# Fitting a helical minibinder to SigW

This site asks a binder to handle two kinds of chemistry at once. Its helices carry aromatic and aliphatic side chains mixed with acidic and basic ones, so covering the oily surface also means accommodating charges that are costly to remove from water. The target is the ECF RNA polymerase sigma factor SigW from Paenibacillus, possibly just one domain of it, and the binder has 64 residues and two helices.

Target sequence: MDREADGTSLSHADIELIVRQMKEGQSEQFRLLVNHYQVRLDIYCYHMLGNRQEAEDAVQEVLIKCYQHIGKYNRSISFTAWLYKIAYNHCINVLKKRSSWFKVLRLYRLQQLHTQFETDYNDVVGEMLGRLSSEERNLILLRAIDERSFDEIGQIIGCKAATARKKYERIKKKLKPLWSEMEGLIHEGL

Starting binder: MGEKVRKRFEKVYEKLKKEYEKYKKLPGNSEELYEKYDEAEYYLRMTELIYDAFLEIMEELENE

Here is the predicted structure of the unmutated complex.
Amino acid sequence: MDREADGTSLSHADIELIVRQMKEGQSEQFRLLVNHYQVRLDIYCYHMLGNRQEAEDAVQEVLIKCYQHIGKYNRSISFTAWLYKIAYNHCINVLKKRSSWFKVLRLYRLQQLHTQFETDYNDVVGEMLGRLSSEERNLILLRAIDERSFDEIGQIIGCKAATARKKYERIKKKLKPLWSEMEGLIHEGL
Amino acid sequence: MGEKVRKRFEKVYEKLKKEYEKYKKLPGNSEELYEKYDEAEYYLRMTELIYDAFLEIMEELENE
């Protein structure tokens, strides 16, 4: 997180200026957008997909699509919202091509592909996210992780801000019993 | 409510932070050490924002 905060943060106005410059032929400005979004997209895609290789591939594909289609972007929604629509659609397509998120996390845990770090992380976070639908994961990641407003979330998922807020509150209520269930499965004393 | 989950998350987060700081200080002289640094950095990055969000949601649920 310290690396993201170190000077790659762009305001909404900065982002819109860079996008306009790209449309006018200054395509080299795309690196500023990459620097600004890459870490956020990494976090989003990993938690949508549950696999490091697929998440890294997804970030590259999303950025490629962003670059290729930037001429179609208009200011009816924010650029951030437009980019996350691309990211969500890409992740959904990846998920449709494989089994459920929950099964992927179990296979990952059993394989021990990375150190105990990933296994411990997935035992808590992966179980929580695996119990949510892809639509629910999208909303909680956008709101709780990326700190998007409900106006922007509504633009991304295609509903009014009030509807997005009600959906988020419902997800929080869903998480409460999952938390309690997980506490019953966790053994202390390690 | 949620105390065991919170403690488990905190334990994972602190373990990741310790490993990141350990490998951050070592010279990147071998491919194996660089890979361990890269892995620790990756999952620490994945954890920091979701950990903060997780604690925030837990606090909201406990205050309701």

Every complex here is a computed model, and every outcome a prediction rather than a measurement. Each design is made from, and compared with, the best so far, called the working design. Changes always refer to the binder and carry forward only where stated.

## 1. E39S/E60D

Should I prioritize E39S/E60D when choosing which binders to make?

There is no particular reason to; predicted binding is about the same. Binder position 39 trades a salt bridge with target R52 for a hydrogen bond to target T115 and contact with nearby F117, plausibly an even exchange. The shorter acid at 60 still pairs with target K172.

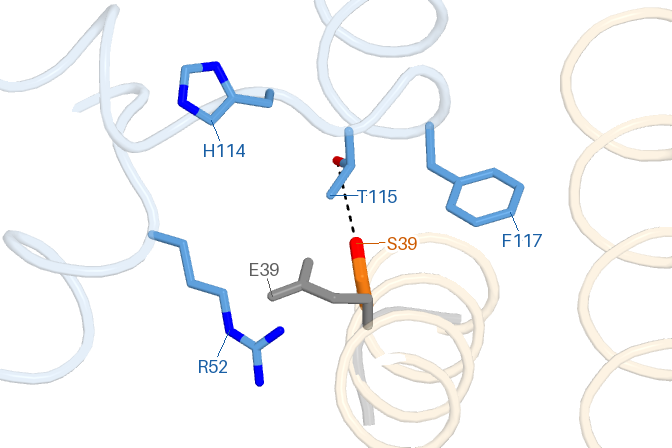
E39S, with the old side chain gray, the new one orange, and target R52, T115 and F117 blue. Throughout, dashed lines are the polar contacts of just the one model drawn; only those that persist from model to model count as bonds in the text.

## 2. G2F/Y43F

What would you expect if G2F/Y43F were tested against the target?

Expect much stronger binding, probably. Binder G2 offers only a backbone hydrogen bond to target E183, whereas F2 lays a ring against target W179 and S180. Without its hydroxyl, the ring at 43 keeps target Y46 and adds F117, E118 and Y121. Both changes plausibly bury more nonpolar surface, though their contributions cannot be separated. Both enter the working design.

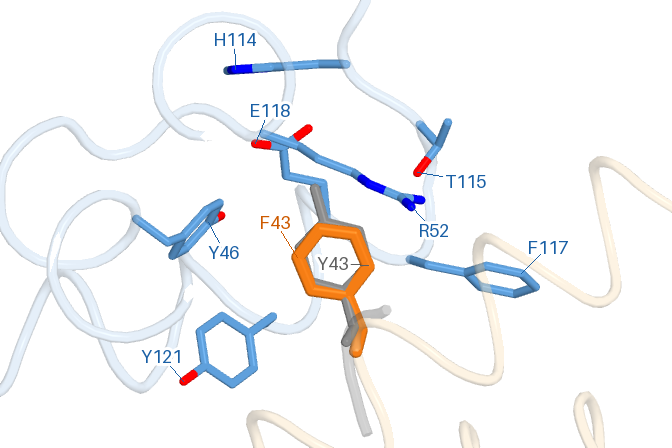
Y43F among target Y46, F117, E118 and Y121.

## 3. F9V/L49Y

I need a binder at least as good as the working design. Does F9V/L49Y clear that bar?

No, it is predicted to fall short. Valine at binder position 9 keeps target V124 and M128 but loses V125. Tyrosine at 49 reaches beyond target I43 to R3 and V39. Either the thinner packing or the bulky, partly polar ring could be responsible.

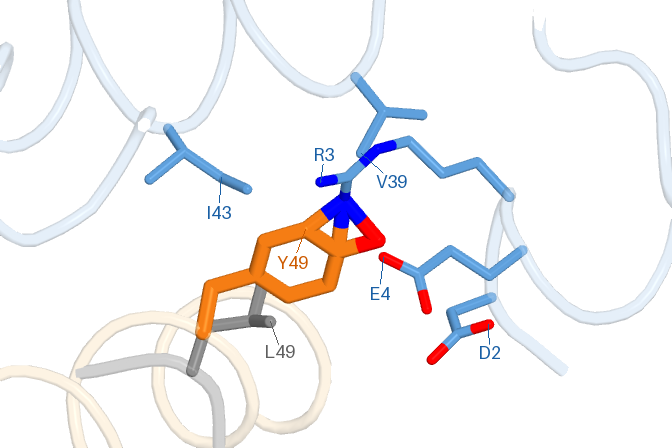
L49Y near target R3, V39 and I43.

## 4. F9L/G28N

Does F9L/G28N deserve priority?

Not especially; modelled binding is essentially unchanged. Binder L9 retains target V124 while giving up V125 and M128, and loop position 28 has no lasting contact before or after. Binder Y42 also loses its hydrogen bond to target D42, with no evident cost.

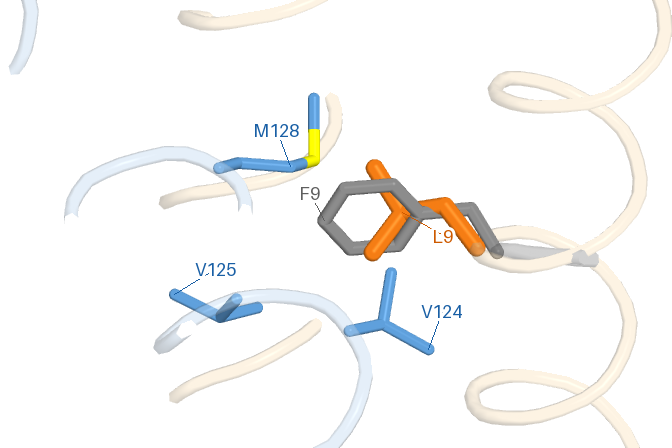
F9L beside target V124, V125 and M128.

## 5. K4N/I57Y

What should I expect from K4N/I57Y?

Expect much weaker binding. Binder N4 stays against target E183 and I186 and gains a hydrogen bond to H187. Tyrosine at 57 keeps target I140 and W179 and adds Y168, K172 and L175. Meanwhile, binder F9 loses target M128, and binder L61 loses target L175. The larger ring may displace its neighbors, but the contacts do not clearly explain so large a drop.

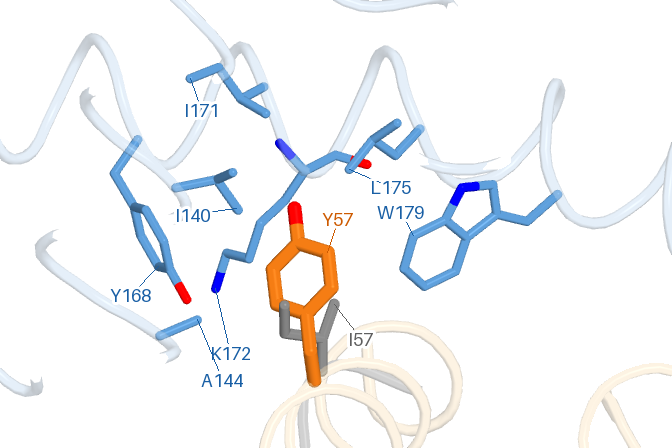
I57Y among target I140, Y168, K172, L175 and W179.

## 6. T47V/L61K

Is T47V/L61K at least as good as the working design?

No, its predicted binding is weaker. Binder position 47 touches target Y121 either way. Binder L61 rests against target K172, L175 and K176, but lysine only grazes K172, perhaps because like charges repel. Binder F2 also loses contact with target S180.

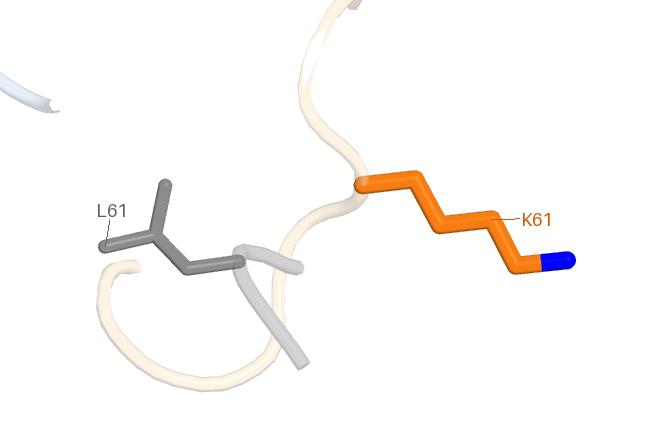
L61K, with the old binder laid onto the new pose and no target residue close enough to draw.

## 7. L16F/M46L/I50S

Should L16F/M46L/I50S be among the first binders I make?

Yes, prioritize it; predicted binding rises. Binder position 16 extends from target F117 to D120 and Y121. Leucine at 46 keeps target I43, Y46 and Y121 while leaving the acidic D42. Serine at 50 exchanges packing against target H47, V125 and I145 for a hydrogen bond to Y121. All three now meet that tyrosine, which suggests that together they suit its oily ring and polar tip. All three carry forward.

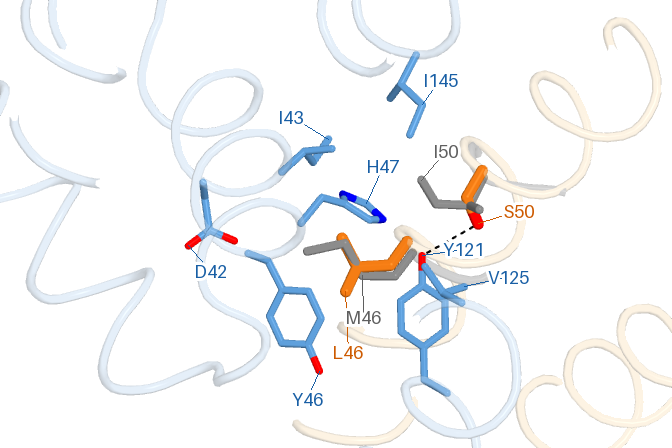
M46L/I50S near target I43, Y46, H47 and Y121.

## 8. D38N/L61R

How would you expect D38N/L61R to fare?

Expect far weaker binding. Neutralizing binder D38 removes its salt bridge with target R52. Arginine at 61 scarcely reaches target K176, losing leucine's packing there and on K172, along with a backbone hydrogen bond. Both changes plausibly worsen the charge match with basic parts of the target.

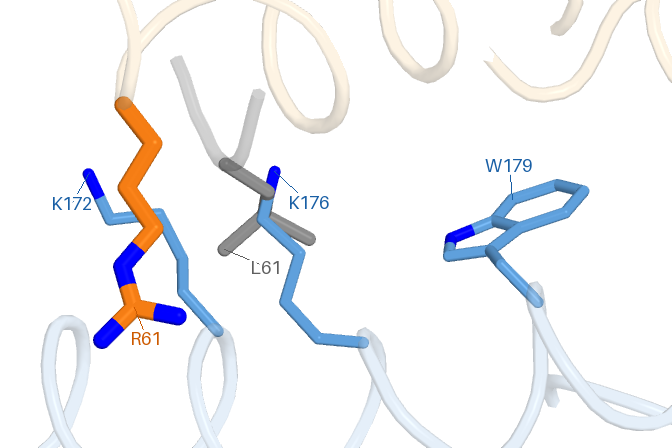
L61R near target K172, K176 and W179.

## 9. E19Y/F54Y/L61Q

Does E19Y/F54Y/L61Q measure up to the working design?

No, it is predicted to fall far short. Beforehand, binder E19 touches target F117, binder F54 sits among target V125, M128, L129 and W179, and binder L61 lies along target K172 and K176. Polar groups at 54 and 61 may be costly to bury, but the variant cannot be placed reliably, so its contacts are unknown.

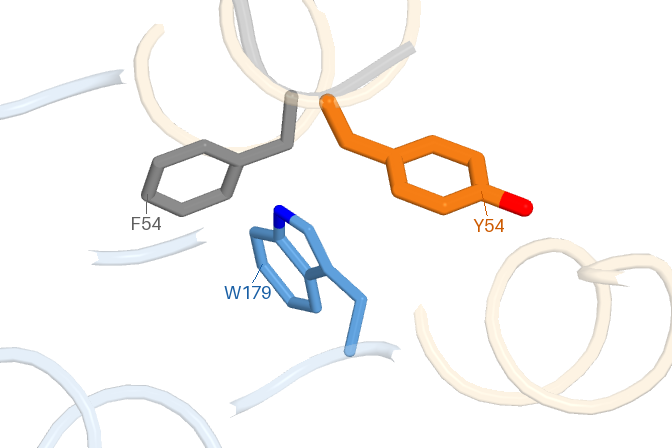
F54Y near target W179, with the old binder laid onto the new pose.

## 10. Y42W/L46Y

Should I put Y42W/L46Y high on my list?

No, deprioritize it; predicted binding falls sharply. In the working design, binder Y42 meets target D42, Y46 and R52, and binder L46 meets target I43, Y46 and Y121. Enlarging two neighbors of the same target tyrosine could crowd it, although the new model is too uncertain to show this.

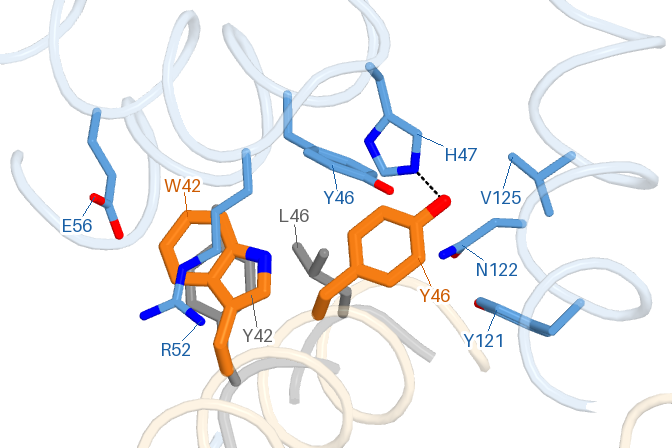
Y42W/L46Y near target Y46, H47, R52 and Y121.

## 11. E19M/M58G

What would you expect if E19M/M58G were applied to the binder?

Expect weaker binding, most likely. Binder position 19 touches target F117 with either side chain. Glycine at 58, however, gives up nearly all of methionine's contact with target W179. Glycine also tends to destabilize helices, making it the likelier cause.

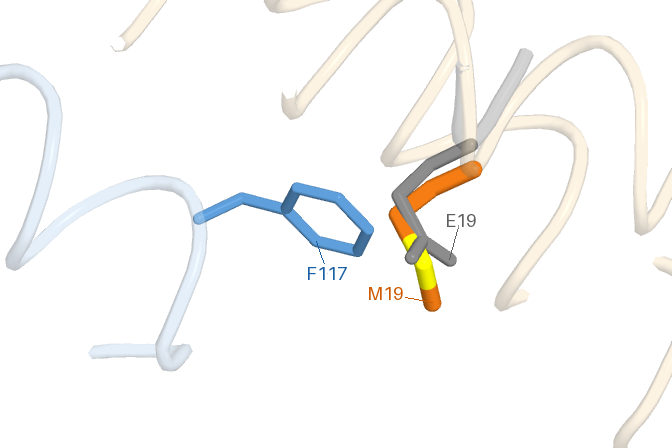
E19M beside target F117.

## 12. L49V/F54L

If the working design sets the bar, does L49V/F54L clear it?

Yes, and it is predicted to surpass it. Binder position 49 shifts from target I43 to I145. Leucine at 54 keeps only target M128, releasing V125, L129 and W179, while binder L61 regains target L175. Smaller nonpolar side chains may let the helix settle more comfortably, though the contacts alone do not explain the gain. Both changes join the working design.

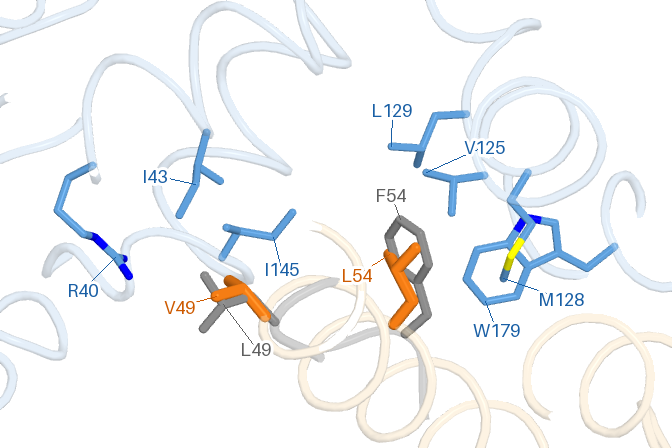
L49V/F54L among target I43, M128, I145 and W179.

## 13. F2N/K4L

Is F2N/K4L worth prioritizing?

No; computed binding drops steeply. Binder F2 covers target K176, W179 and S180, whereas asparagine only brushes W179 and E183. Leucine at 4 touches target E183 and H187, but the hydrogen bonds from that position to target E183 and I186 disappear. Together the changes appear to loosen the binder's N-terminal end.

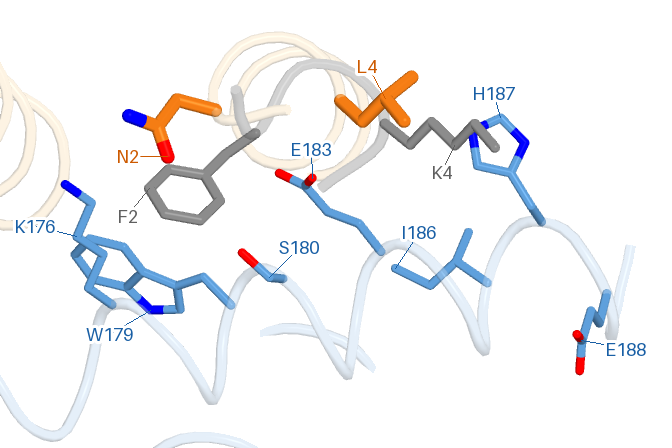
F2N/K4L near target K176, W179, S180, E183 and I186.

## 14. K4N/L46E/M58Q

What would you expect from testing K4N/L46E/M58Q?

Expect much weaker binding, with no trustworthy model of the new contacts. Binder K4 previously meets target E183, I186 and E188. Glutamate at 46 puts a charge where leucine meets target I43, Y46 and Y121, and glutamine at 58 puts an amide where methionine meets target W179. Those two nonpolar patches probably offer little to replace lost water.

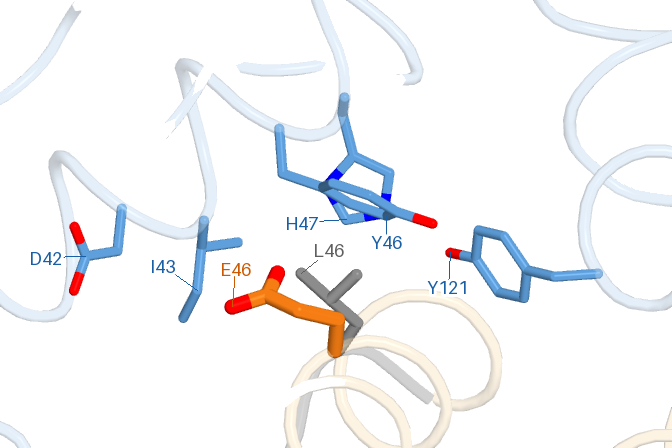
L46E near target D42, I43, Y46 and Y121.

## 15. F9L/E48K

Can F9L/E48K stand in for the working design?

Yes, it is predicted to roughly match it. Leucine at binder position 9 again keeps only target V124, while binder L54 picks up target V125 and W179, possibly compensating. Position 48 makes no consistent target contact with either charge, which may explain why the reversal is tolerated.

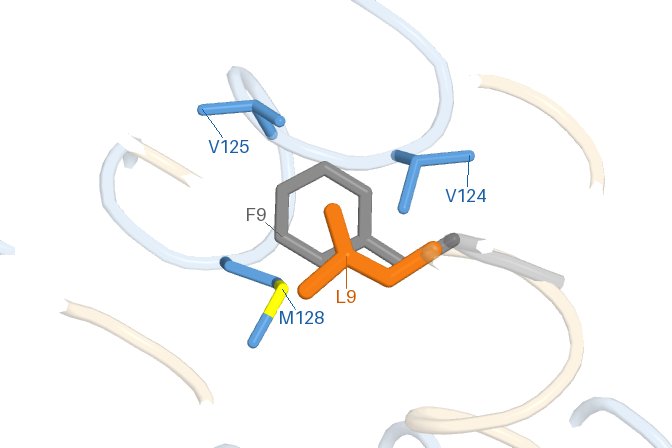
F9L with target V124, V125 and M128.

## 16. F2I/Y42F

Should I favor F2I/Y42F when choosing what to make?

No; predicted binding falls a long way. Isoleucine at binder position 2 loses the ring's packing against target K176, W179 and S180, making just a backbone hydrogen bond to E183. Phenylalanine at 42 keeps target Y46 and R52 but cannot hydrogen-bond to D42. Design 4 loses that bond without evident harm, so suspicion leans toward F2I, though neither change is tried alone.

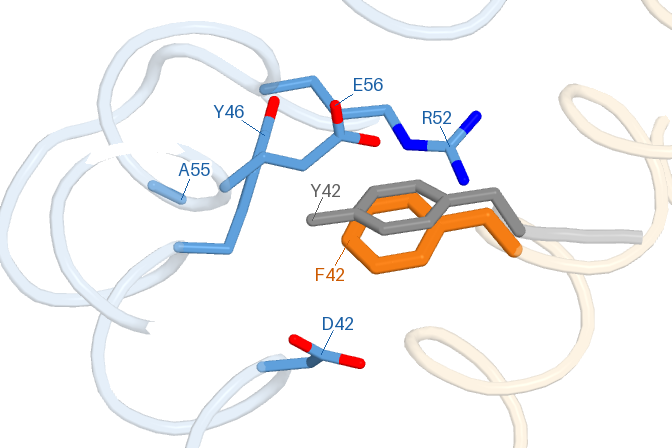
Y42F beside target D42, Y46 and R52.

## 17. F9L/I57L

What effect would you expect from F9L/I57L?

Expect roughly unchanged binding. Binder position 9 once more loses target V125 and M128, and binder L54 takes up the first of these. Leucine at 57 touches target K172 and W179 just as isoleucine does, consistent with their similar size and chemistry.

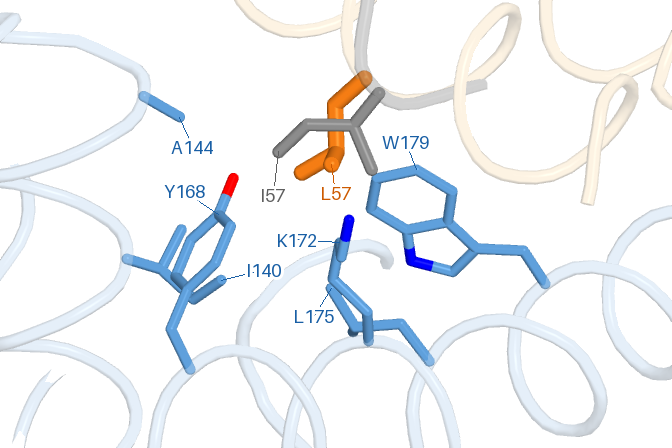
I57L near target I140, K172 and W179.

## 18. V5K/F9I/L54I

I need nothing weaker than the working design. Does V5K/F9I/L54I qualify?

Yes, the two are about level in the prediction. Binder position 5 keeps target M128 and exchanges M182 and E183 for W179, perhaps using lysine's hydrocarbon stem. Isoleucine at 9 retains only target V125, while isoleucine at 54 adds target W179 to M128. Backbone hydrogen bonds from binder E3 and K4 to target E183 vanish without a net penalty.

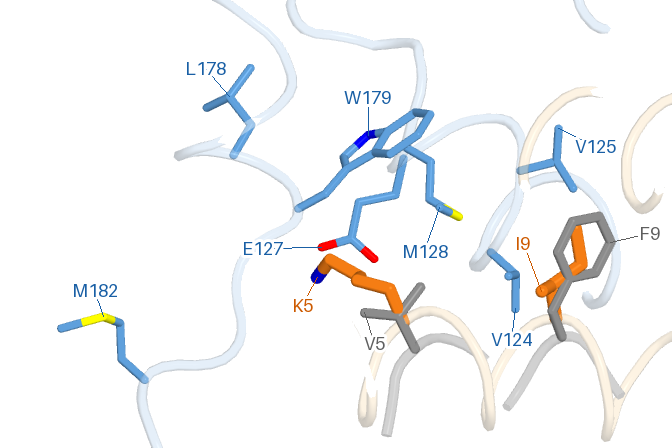
V5K/F9I among target V124, V125, M128, W179 and M182.

## What this target wants from a binder

The best overall is design 12, which carries G2F/L16F/Y43F/M46L/L49V/I50S/F54L and is predicted to bind far better than the start, with a confidently modelled interface.

Final binder: MFEKVRKRFEKVYEKFKKEYEKYKKLPGNSEELYEKYDEAEYFLRLTEVSYDALLEIMEELENE

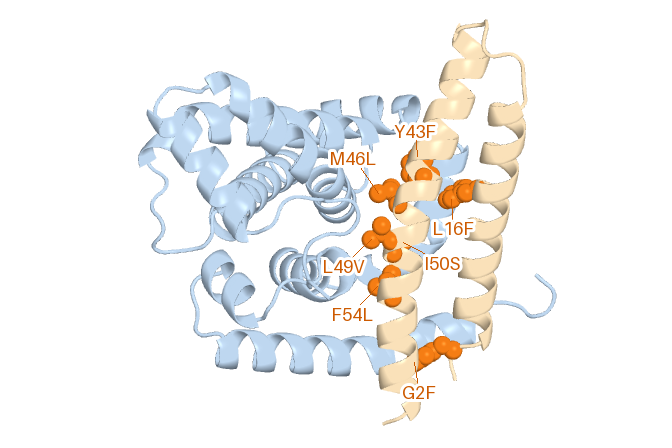
The final complex, with the target pale blue, the binder pale orange, and side chains that differ from the start as orange spheres.

Because the changes come in groups, preferences at single positions are inferences. Along the target helix bearing K172, K176 and W179, the predictions favor phenylalanine at binder position 2, isoleucine or leucine at 57, methionine at 58 and leucine at 61. Around target Y46, F117 and Y121, they favor phenylalanines at binder positions 16 and 43, leucine at 46 and a small hydrogen-bonding serine at 50, with tyrosine retained at 42. Modest aliphatic side chains suit binder positions 49 and 54, facing target I145 and M128.

The favored designs also keep acids at binder positions 38 and 60, opposite target R52 and K172. There is room for variation at binder positions 5, 28, 39 and 48, and position 9 accepts leucine or isoleucine.

The predictions disfavor designs that remove the binder's ring at 2, put basic or polar residues at 61, bring a charge to 46, replace methionine at 58 with glycine or glutamine, or introduce tyrosine at 46, 49, 54 or 57. They favor side chains matched in size and polarity to their patch of the target, even where a larger one would touch more of it.